Client: The target is the PTS system cellobiose-specific IIB component from Bacilli: MSEMNIMLVCSAGMSTSMLVSAMKKEIKNMELEANVFAKPSTEAIEYAETEEVSVLLLGPQVKFMESRFKESLEGKNIPIAVIDSRNYGTMNGKKVLQQALDLANK

The starting antibody Fv is: VH: EVQLVQSGAEVKKPGESLKISCKGSGYSFAFSLLGWVRQMPGKGLEWMGIIFPIYSKIRYSPSFQGQVTISADKSITTAYLQWSSLKASDTAMYYCARDSSTPGLAYWGQGTLVTVSS VL: DIVMTQTPLSSPVTLGQPASISCRSSQSLLDSNGNNKLSWLQQRPGQPPRLLIYDASNRFSGVPDRFSGSGAGTDFTLKISRVEAEDVGVYYCMQLLQYPRTFGGGTKVEIK

The two are predicted to dock like this:
Amino acid sequence: MSEMNIMLVCSAGMSTSMLVSAMKKEIKNMELEANVFAKPSTEAIEYAETEEVSVLLLGPQVKFMESRFKESLEGKNIPIAVIDSRNYGTMNGKKVLQQALDLANK
Amino acid sequence: EVQLVQSGAEVKKPGESLKISCKGSGYSFAFSLLGWVRQMPGKGLEWMGIIFPIYSKIRYSPSFQGQVTISADKSITTAYLQWSSLKASDTAMYYCARDSSTPGLAYWGQGTLVTVSS
Amino acid sequence: DIVMTQTPLSSPVTLGQPASISCRSSQSLLDSNGNNKLSWLQQRPGQPPRLLIYDASNRFSGVPDRFSGSGAGTDFTLKISRVEAEDVGVYYCMQLLQYPRTFGGGTKVEIK
Repeated sequence: MSEMNIMLVCSAGMSTSMLVSAMKKEIKNMELEANVFAKPSTEAIEYAETEEVSVLLLGPQVKFMESRFKESLEGKNIPIAVIDSRNYGTMNGKKVLQQALDLANK
Repeated sequence: EVQLVQSGAEVKKPGESLKISCKGSGYSFAFSLLGWVRQMPGKGLEWMGIIFPIYSKIRYSPSFQGQVTISADKSITTAYLQWSSLKASDTAMYYCARDSSTPGLAYWGQGTLVTVSS
Repeated sequence: DIVMTQTPLSSPVTLGQPASISCRSSQSLLDSNGNNKLSWLQQRPGQPPRLLIYDASNRFSGVPDRFSGSGAGTDFTLKISRVEAEDVGVYYCMQLLQYPRTFGGGTKVEIK
């Protein structure tokens, strides 16, 4: 059975591990069948072309890449959005997770 | 609070069709697994299959593949178990349960008794 | 499919005394995260099953501490330290390592 796979995209060499951990905690609390992980922007398009990704959220620092992601992944039917910068900056795993869920349920 | 409320008991004859329901509330129905479990009279529990409603992804136990249809309507947070042609051997209690990788089958419906007899 | 074998089939117990139920799996239930994917369910007469223990040893919310689970790999035990009248029913182990999910055959606990 496939989980919902939520990919966060960060700037090259930058870690979003605290936000990922906060989102994983909330997934566990809500008992959702979802997985969350991060990829650097330099790897993210190739990963999404070859692996199962259900929702793709861009960190604010790579917001300028949104058009490139949408164009490159057009045939994949992956919802793509930029993470709310306030929720990213405060590491608000609950709200970033909700953004992903809302995006998936469009 | 998480609740799973099943449709009422059914008395049917062999060859008739049937669709029973399980309505979930108090949790994220679309993003959670929902499973069906059979319990024949005086017998143990048998896992029938699950559905992941957001993507309509279904997995059946091999024993039930082709024997029943599992479906869901996420807009009304309801899962279904359906037979096209009931047999007397389908007489059983049917439970829905919210499945998960952790903690597993923590939340159960009240059960739907299906009786199939001439 | 993973076969789950429960013993004993029936466990008559004097009120206030301990009960112990065994469950064996045909293969290890240890997952890649180090968790043993084994649950214990209780089914009281006329009721749906109720989760007691998950991941072999974790009590689910609202479950009395007289229930404890132990074991790893292929051998698991559910213990009731002091059986109460409300503990009458059938207990099932269940593996959650892989699909299809599979249950043990059940152990009936009753007061003698």

Consultant: The structures and binding effects here are model predictions, so experiments might show something different.

Client: Numbering each chain sequentially, with H: and L: for the antibody and no prefix for the target, what happens with H:isoleucine 50 to phenylalanine plus H:serine 100 to arginine?

Consultant: There is a large predicted loss. Originally H:Ile50 rests against target Met1, and H:Ser100 grazes Glu33. Both replacements are bulkier, but the mutant cannot be placed reliably on the target, and neither mutation can be blamed alone. The starting design remains the parent sequence.

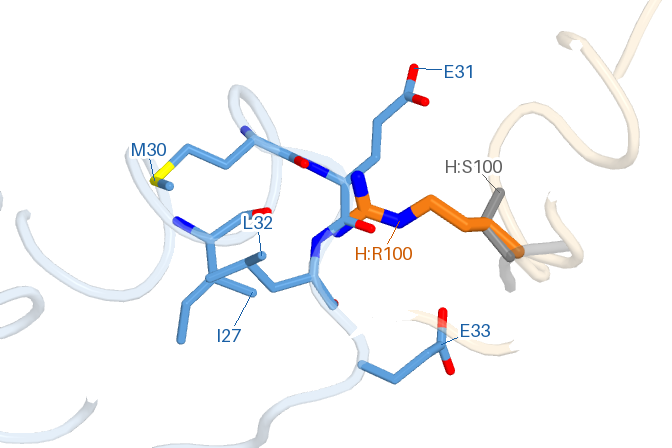
H:serine 100 to arginine is overlaid on the earlier pose near Ile27 and Met30 through Glu33, with the old side chain gray, the new orange and target residues blue. In every panel, a dashed line is a polar contact in that particular model; the text follows the consensus of the predictions, so the two can differ.

Client: What about H:phenylalanine 52 to threonine?

Consultant: Predicted affinity decreases sharply, so the parent sequence stays. This CDR-H2 ring lies against Glu3, Met4 and Glu33. A small polar threonine probably cannot cover that surface, though its own contacts are uncertain.

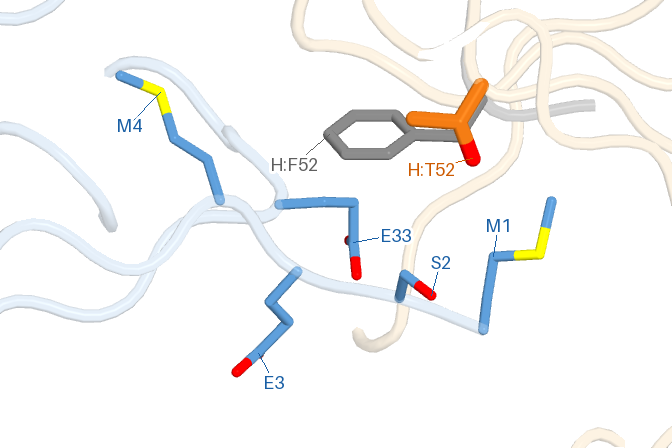
H:phenylalanine 52 to threonine is shown with target Met1 through Met4 and Glu33.

Client: And H:serine 32 to threonine, in CDR-H1?

Consultant: The modelled interaction gets stronger, and the mutation is kept. Serine brushes Glu31, while threonine lightly reaches Met30 and Leu32 as well. H:Ser100 gains a hydrogen bond to Glu31, although H:Ser101 loses its backbone bond to Glu33 and H:Lys57 leaves Met1. The extra methyl may help by settling the neighbouring loops.

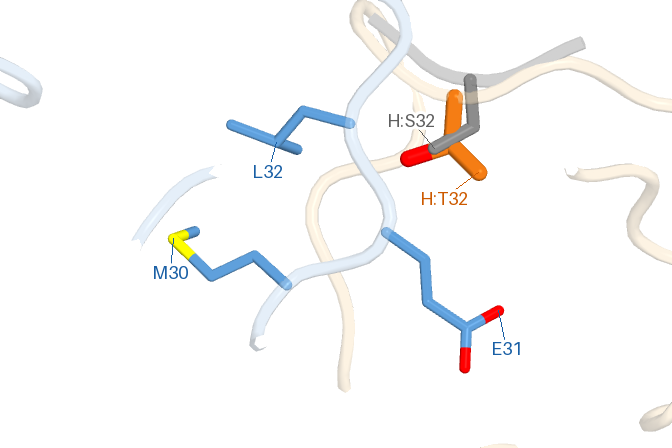
H:serine 32 to threonine appears beside target Met30, Glu31 and Leu32.

Client: How does H:proline 103 to arginine fare?

Consultant: It gives a predicted gain and joins the parent sequence. Like proline, this CDR-H3 arginine sits against Glu31, but it adds a salt bridge, a plausible source of the benefit. H:Ser100 also closes in on that glutamate.

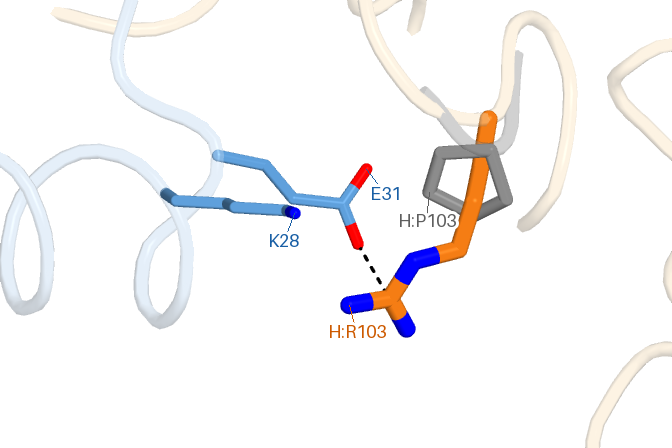
H:proline 103 to arginine is drawn with target Lys28 and Glu31.

Client: What does H:phenylalanine 31 to isoleucine do?

Consultant: The modelled interaction gets much weaker, so phenylalanine stays. Its ring nestles among Met4, Leu101, Ala104 and Asn105, while its backbone hydrogen bonds to that of Glu33. The mutant has no dependable binding geometry. Isoleucine is also hydrophobic, so the ring's size and flat shape probably matter.

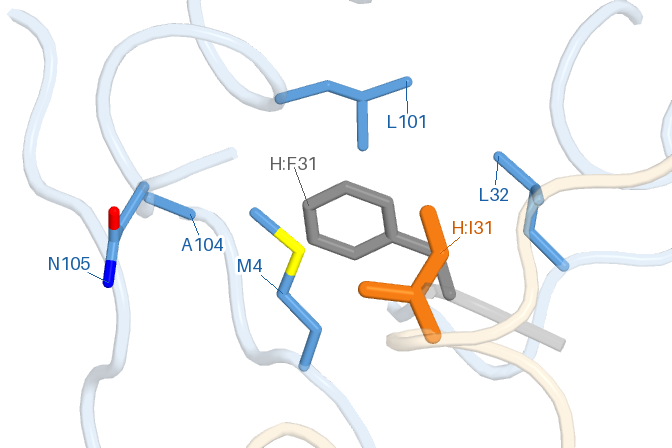
H:phenylalanine 31 to isoleucine is shown among target Met4, Leu32, Leu101, Ala104 and Asn105.

Client: And H:isoleucine 54 to leucine?

Consultant: Predicted affinity increases, and leucine is carried forward. Isoleucine contacts Asn105, whereas leucine covers Ala104 too, suggesting that branching farther from the backbone suits this target helix. Nearby, H:Thr32 gains contact with Leu32, H:Leu33 with Glu3 and H:Phe52 with Met4. In exchange, H:Phe31 releases Ala104, and H:Leu33 and H:Ile50 release Met1.

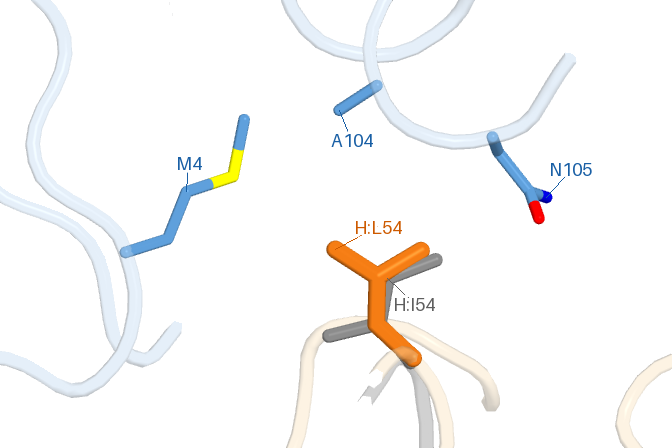
H:isoleucine 54 to leucine appears with target Met4, Ala104 and Asn105.

Client: What about H:leucine 54 to isoleucine together with H:lysine 57 to asparagine?

Consultant: That is a predicted loss, and neither is kept. H:Ile54 gives up Ala104, and much of the previous rearrangement reverses. The salt bridge from H:Lys57 to Glu3 also goes, with neutral asparagine only skimming Met1 and Ser2. The previous mutant already argues against isoleucine, so asparagine's share is unclear.

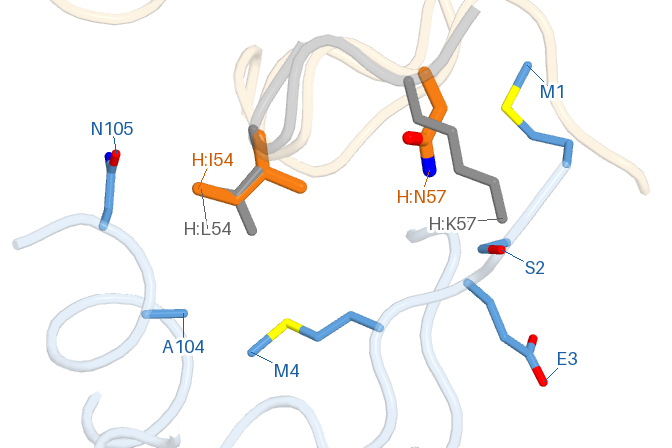
H:leucine 54 to isoleucine and H:lysine 57 to asparagine are drawn with target Met1 through Met4, Ala104 and Asn105.

Client: What follows from H:arginine 98 to alanine?

Consultant: A large predicted loss, so arginine remains. In the parent sequence it only grazes Met30 and Glu31. Alanine makes no lasting contact, and H:Thr32 slips off Leu32. These changes hardly explain so large an effect. Arginine bridges to Glu31 in the starting model, so its charge may matter, or it may support CDR-H3.

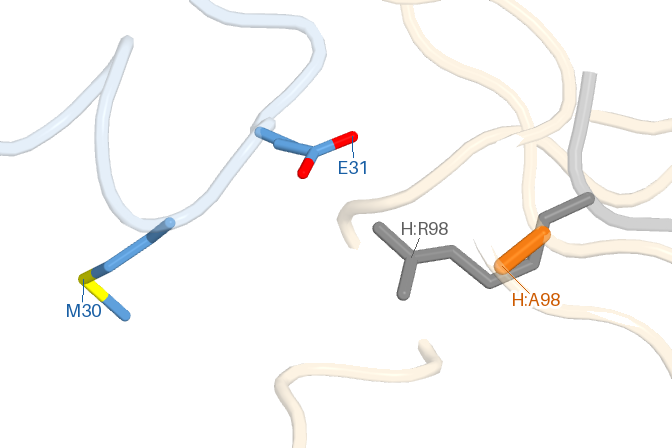
H:arginine 98 to alanine is shown near target Met30 and Glu31.

Client: And H:tyrosine 55 to phenylalanine?

Consultant: Predicted affinity is about unchanged, and tyrosine stays. It lightly touches Glu3, Met4 and Ser54. Phenylalanine, lacking the hydroxyl, settles against Ser54, while H:Arg59 loses a salt bridge to Glu3. The two effects may cancel.

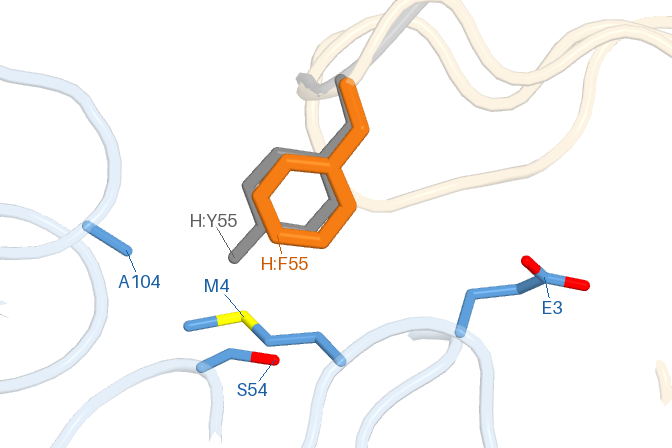
H:tyrosine 55 to phenylalanine appears with target Glu3, Met4, Ser54 and Ala104.

Client: How about H:serine 28 to leucine with H:arginine 103 to tyrosine?

Consultant: The modelled interaction gets stronger, and both enter the parent sequence. Serine scarcely reaches Met30 and Leu32, whereas leucine presses against both hydrophobic residues. H:Tyr103 still lies against Glu31 but gives up the salt bridge. Added nonpolar burial could outweigh that, though neither mutation can be credited separately.

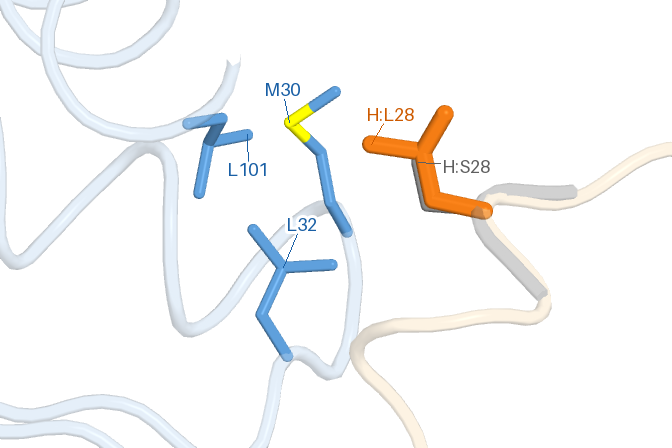
H:serine 28 to leucine is drawn with target Met30, Leu32 and Leu101.

Client: On this parent sequence, what does H:phenylalanine 52 to threonine do?

Consultant: Predicted affinity again decreases sharply, and the mutant is dropped. Threonine abandons Glu3, Met4 and Glu33 and merely brushes Met1 and Ser2. H:Thr32 loses Leu32, and both H:Leu33 and H:Lys57 lose their hold on Glu3. New Met1 contacts from H:Leu33 and L:Tyr99 do not compensate, nor does a hydrogen bond from H:Tyr55 to Ser54.

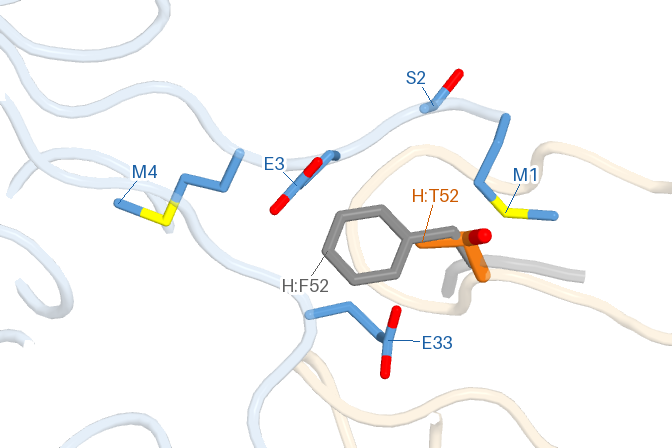
H:phenylalanine 52 to threonine appears beside target Met1 through Met4 and Glu33.

Client: And H:phenylalanine 52 to leucine?

Consultant: This too is a large predicted loss and is set aside. Leucine keeps Glu33 but misses Glu3 and Met4, and the same neighbouring contacts with Leu32 and Glu3 disappear. Hydrophobicity alone seems insufficient here.

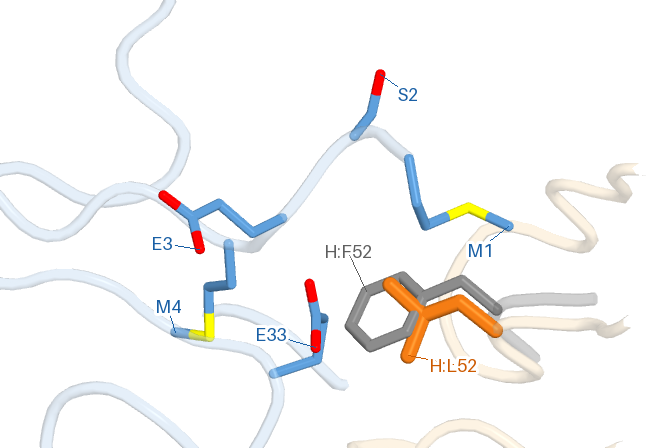
H:phenylalanine 52 to leucine is shown with target Met1 through Met4 and Glu33.

Client: What happens with H:aspartate 99 to lysine?

Consultant: The modelled interaction holds about level, so the parent sequence is retained. Aspartate only grazes Glu33, while lysine forms a salt bridge with it. H:Arg98, H:Ser101 and H:Thr102 gain hydrogen bonds to the target backbone, but H:Ser101 loses one to Glu33. The contacts do not explain the absence of a gain, though stripping water from polar groups may offset it.

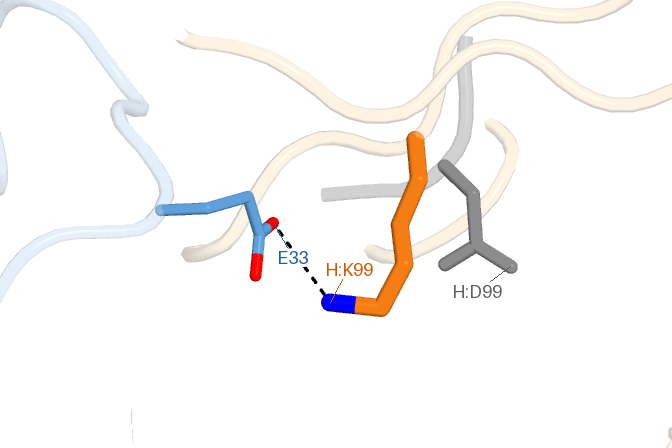
H:aspartate 99 to lysine is drawn beside target Glu33.

Client: How does H:phenylalanine 52 to methionine fare?

Consultant: The modelled interaction gets far weaker, and phenylalanine stays. Flexible methionine retains only Glu33, and the neighbouring contacts with Leu32 and Glu3 go again. H:Leu33 and H:Ile50 pick up Met1, and H:Tyr55 bonds to Ser54. All three replacements suggest that a broad, rigid ring organizes this region.

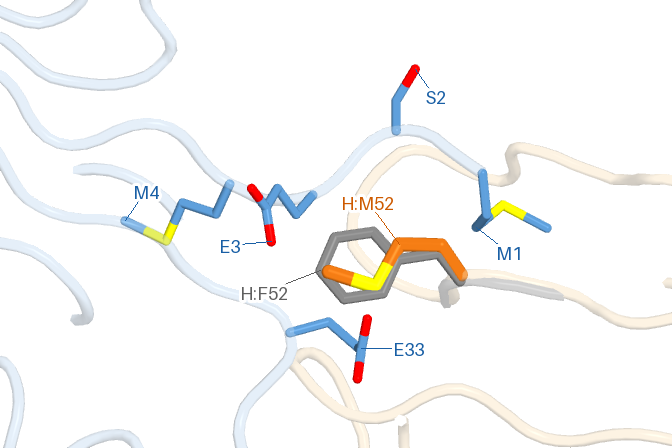
H:phenylalanine 52 to methionine appears with target Met1 through Met4 and Glu33.

Client: What about H:leucine 28 to methionine plus H:tyrosine 103 to glutamate?

Consultant: Predicted affinity decreases, so neither is adopted. Methionine keeps Met30 and Leu32 and extends to Leu101. Glutamate replaces the ring's contact with Glu31 by putting one negative charge beside another. Repulsion is the likelier cause, although the paired mutations leave that unproven.

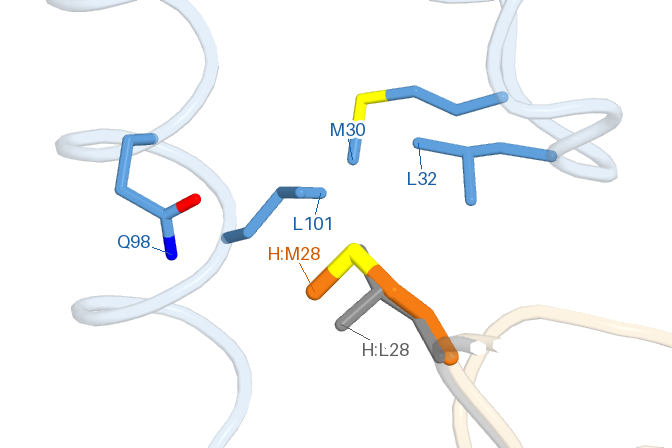
H:leucine 28 to methionine is shown near target Met30, Leu32, Gln98 and Leu101.

Client: And H:leucine 54 to threonine?

Consultant: It brings a predicted loss, and leucine stays. Threonine holds Ala104 but loses Asn105. Elsewhere H:Tyr55 gains Met4, H:Lys74 leans on Asn105 and H:Lys57 bridges to Glu52, without making up the difference. Like isoleucine, threonine branches close to the backbone, which may prevent it from spanning both helix residues.

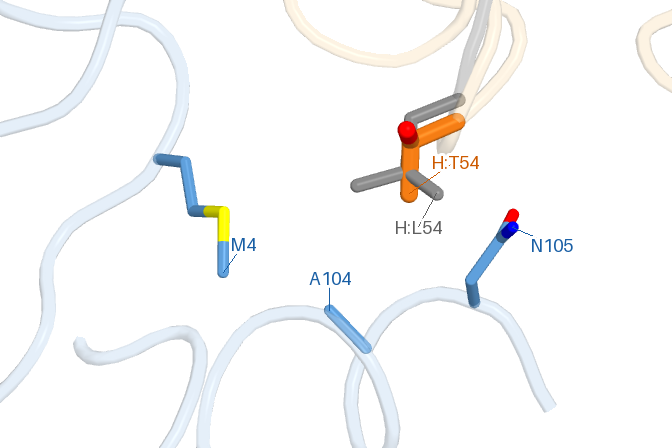
H:leucine 54 to threonine is drawn with target Met4, Ala104 and Asn105.

Client: Which design comes out best overall?

Consultant: The one carrying H:Leu28, H:Thr32, H:Leu54 and H:Tyr103, with a large predicted gain over the start and a confidently modelled interface: VH: EVQLVQSGAEVKKPGESLKISCKGSGYLFAFTLLGWVRQMPGKGLEWMGIIFPLYSKIRYSPSFQGQVTISADKSITTAYLQWSSLKASDTAMYYCARDSSTYGLAYWGQGTLVTVSS VL: DIVMTQTPLSSPVTLGQPASISCRSSQSLLDSNGNNKLSWLQQRPGQPPRLLIYDASNRFSGVPDRFSGSGAGTDFTLKISRVEAEDVGVYYCMQLLQYPRTFGGGTKVEIK

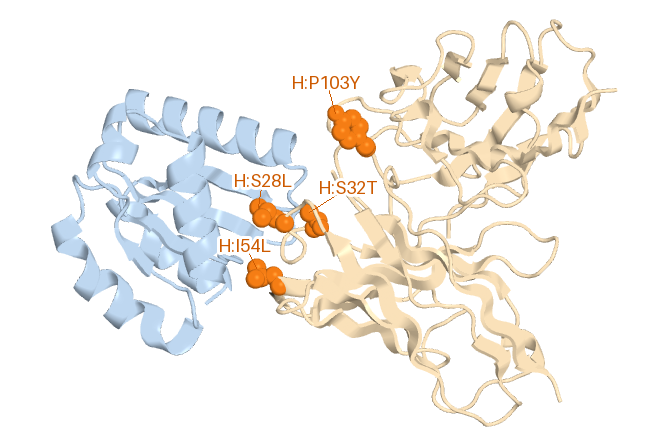
The whole complex shows the target in pale blue, the antibody in pale orange and side chains differing from the start as orange spheres.

Client: What does this target want from a binder?

Consultant: The predictions favor a heavy-chain interface built on two aromatic rings, H:Phe31 against Met4, Leu101 and Asn105, and H:Phe52 against Glu3, Met4 and Glu33. Around them, they prefer H:Leu54 across Ala104 and Asn105, and H:Thr32 beside Leu32. Hydrophobic H:Leu28 on Met30 and Leu32 is favored jointly with H:Tyr103 on Glu31.

The target's glutamates take positive or hydrogen-bonding partners in the model: H:Arg98 and H:Ser100 for Glu31, H:Lys57 and H:Arg59 for Glu3, and H:Ser101 for Glu33. An extra salt bridge does not guarantee a predicted gain, however. The predictions argue against replacing either ring with a nonaromatic side chain, trimming H:Arg98, exchanging H:Leu54 for isoleucine or threonine and, less certainly, placing a negative charge beside Glu31.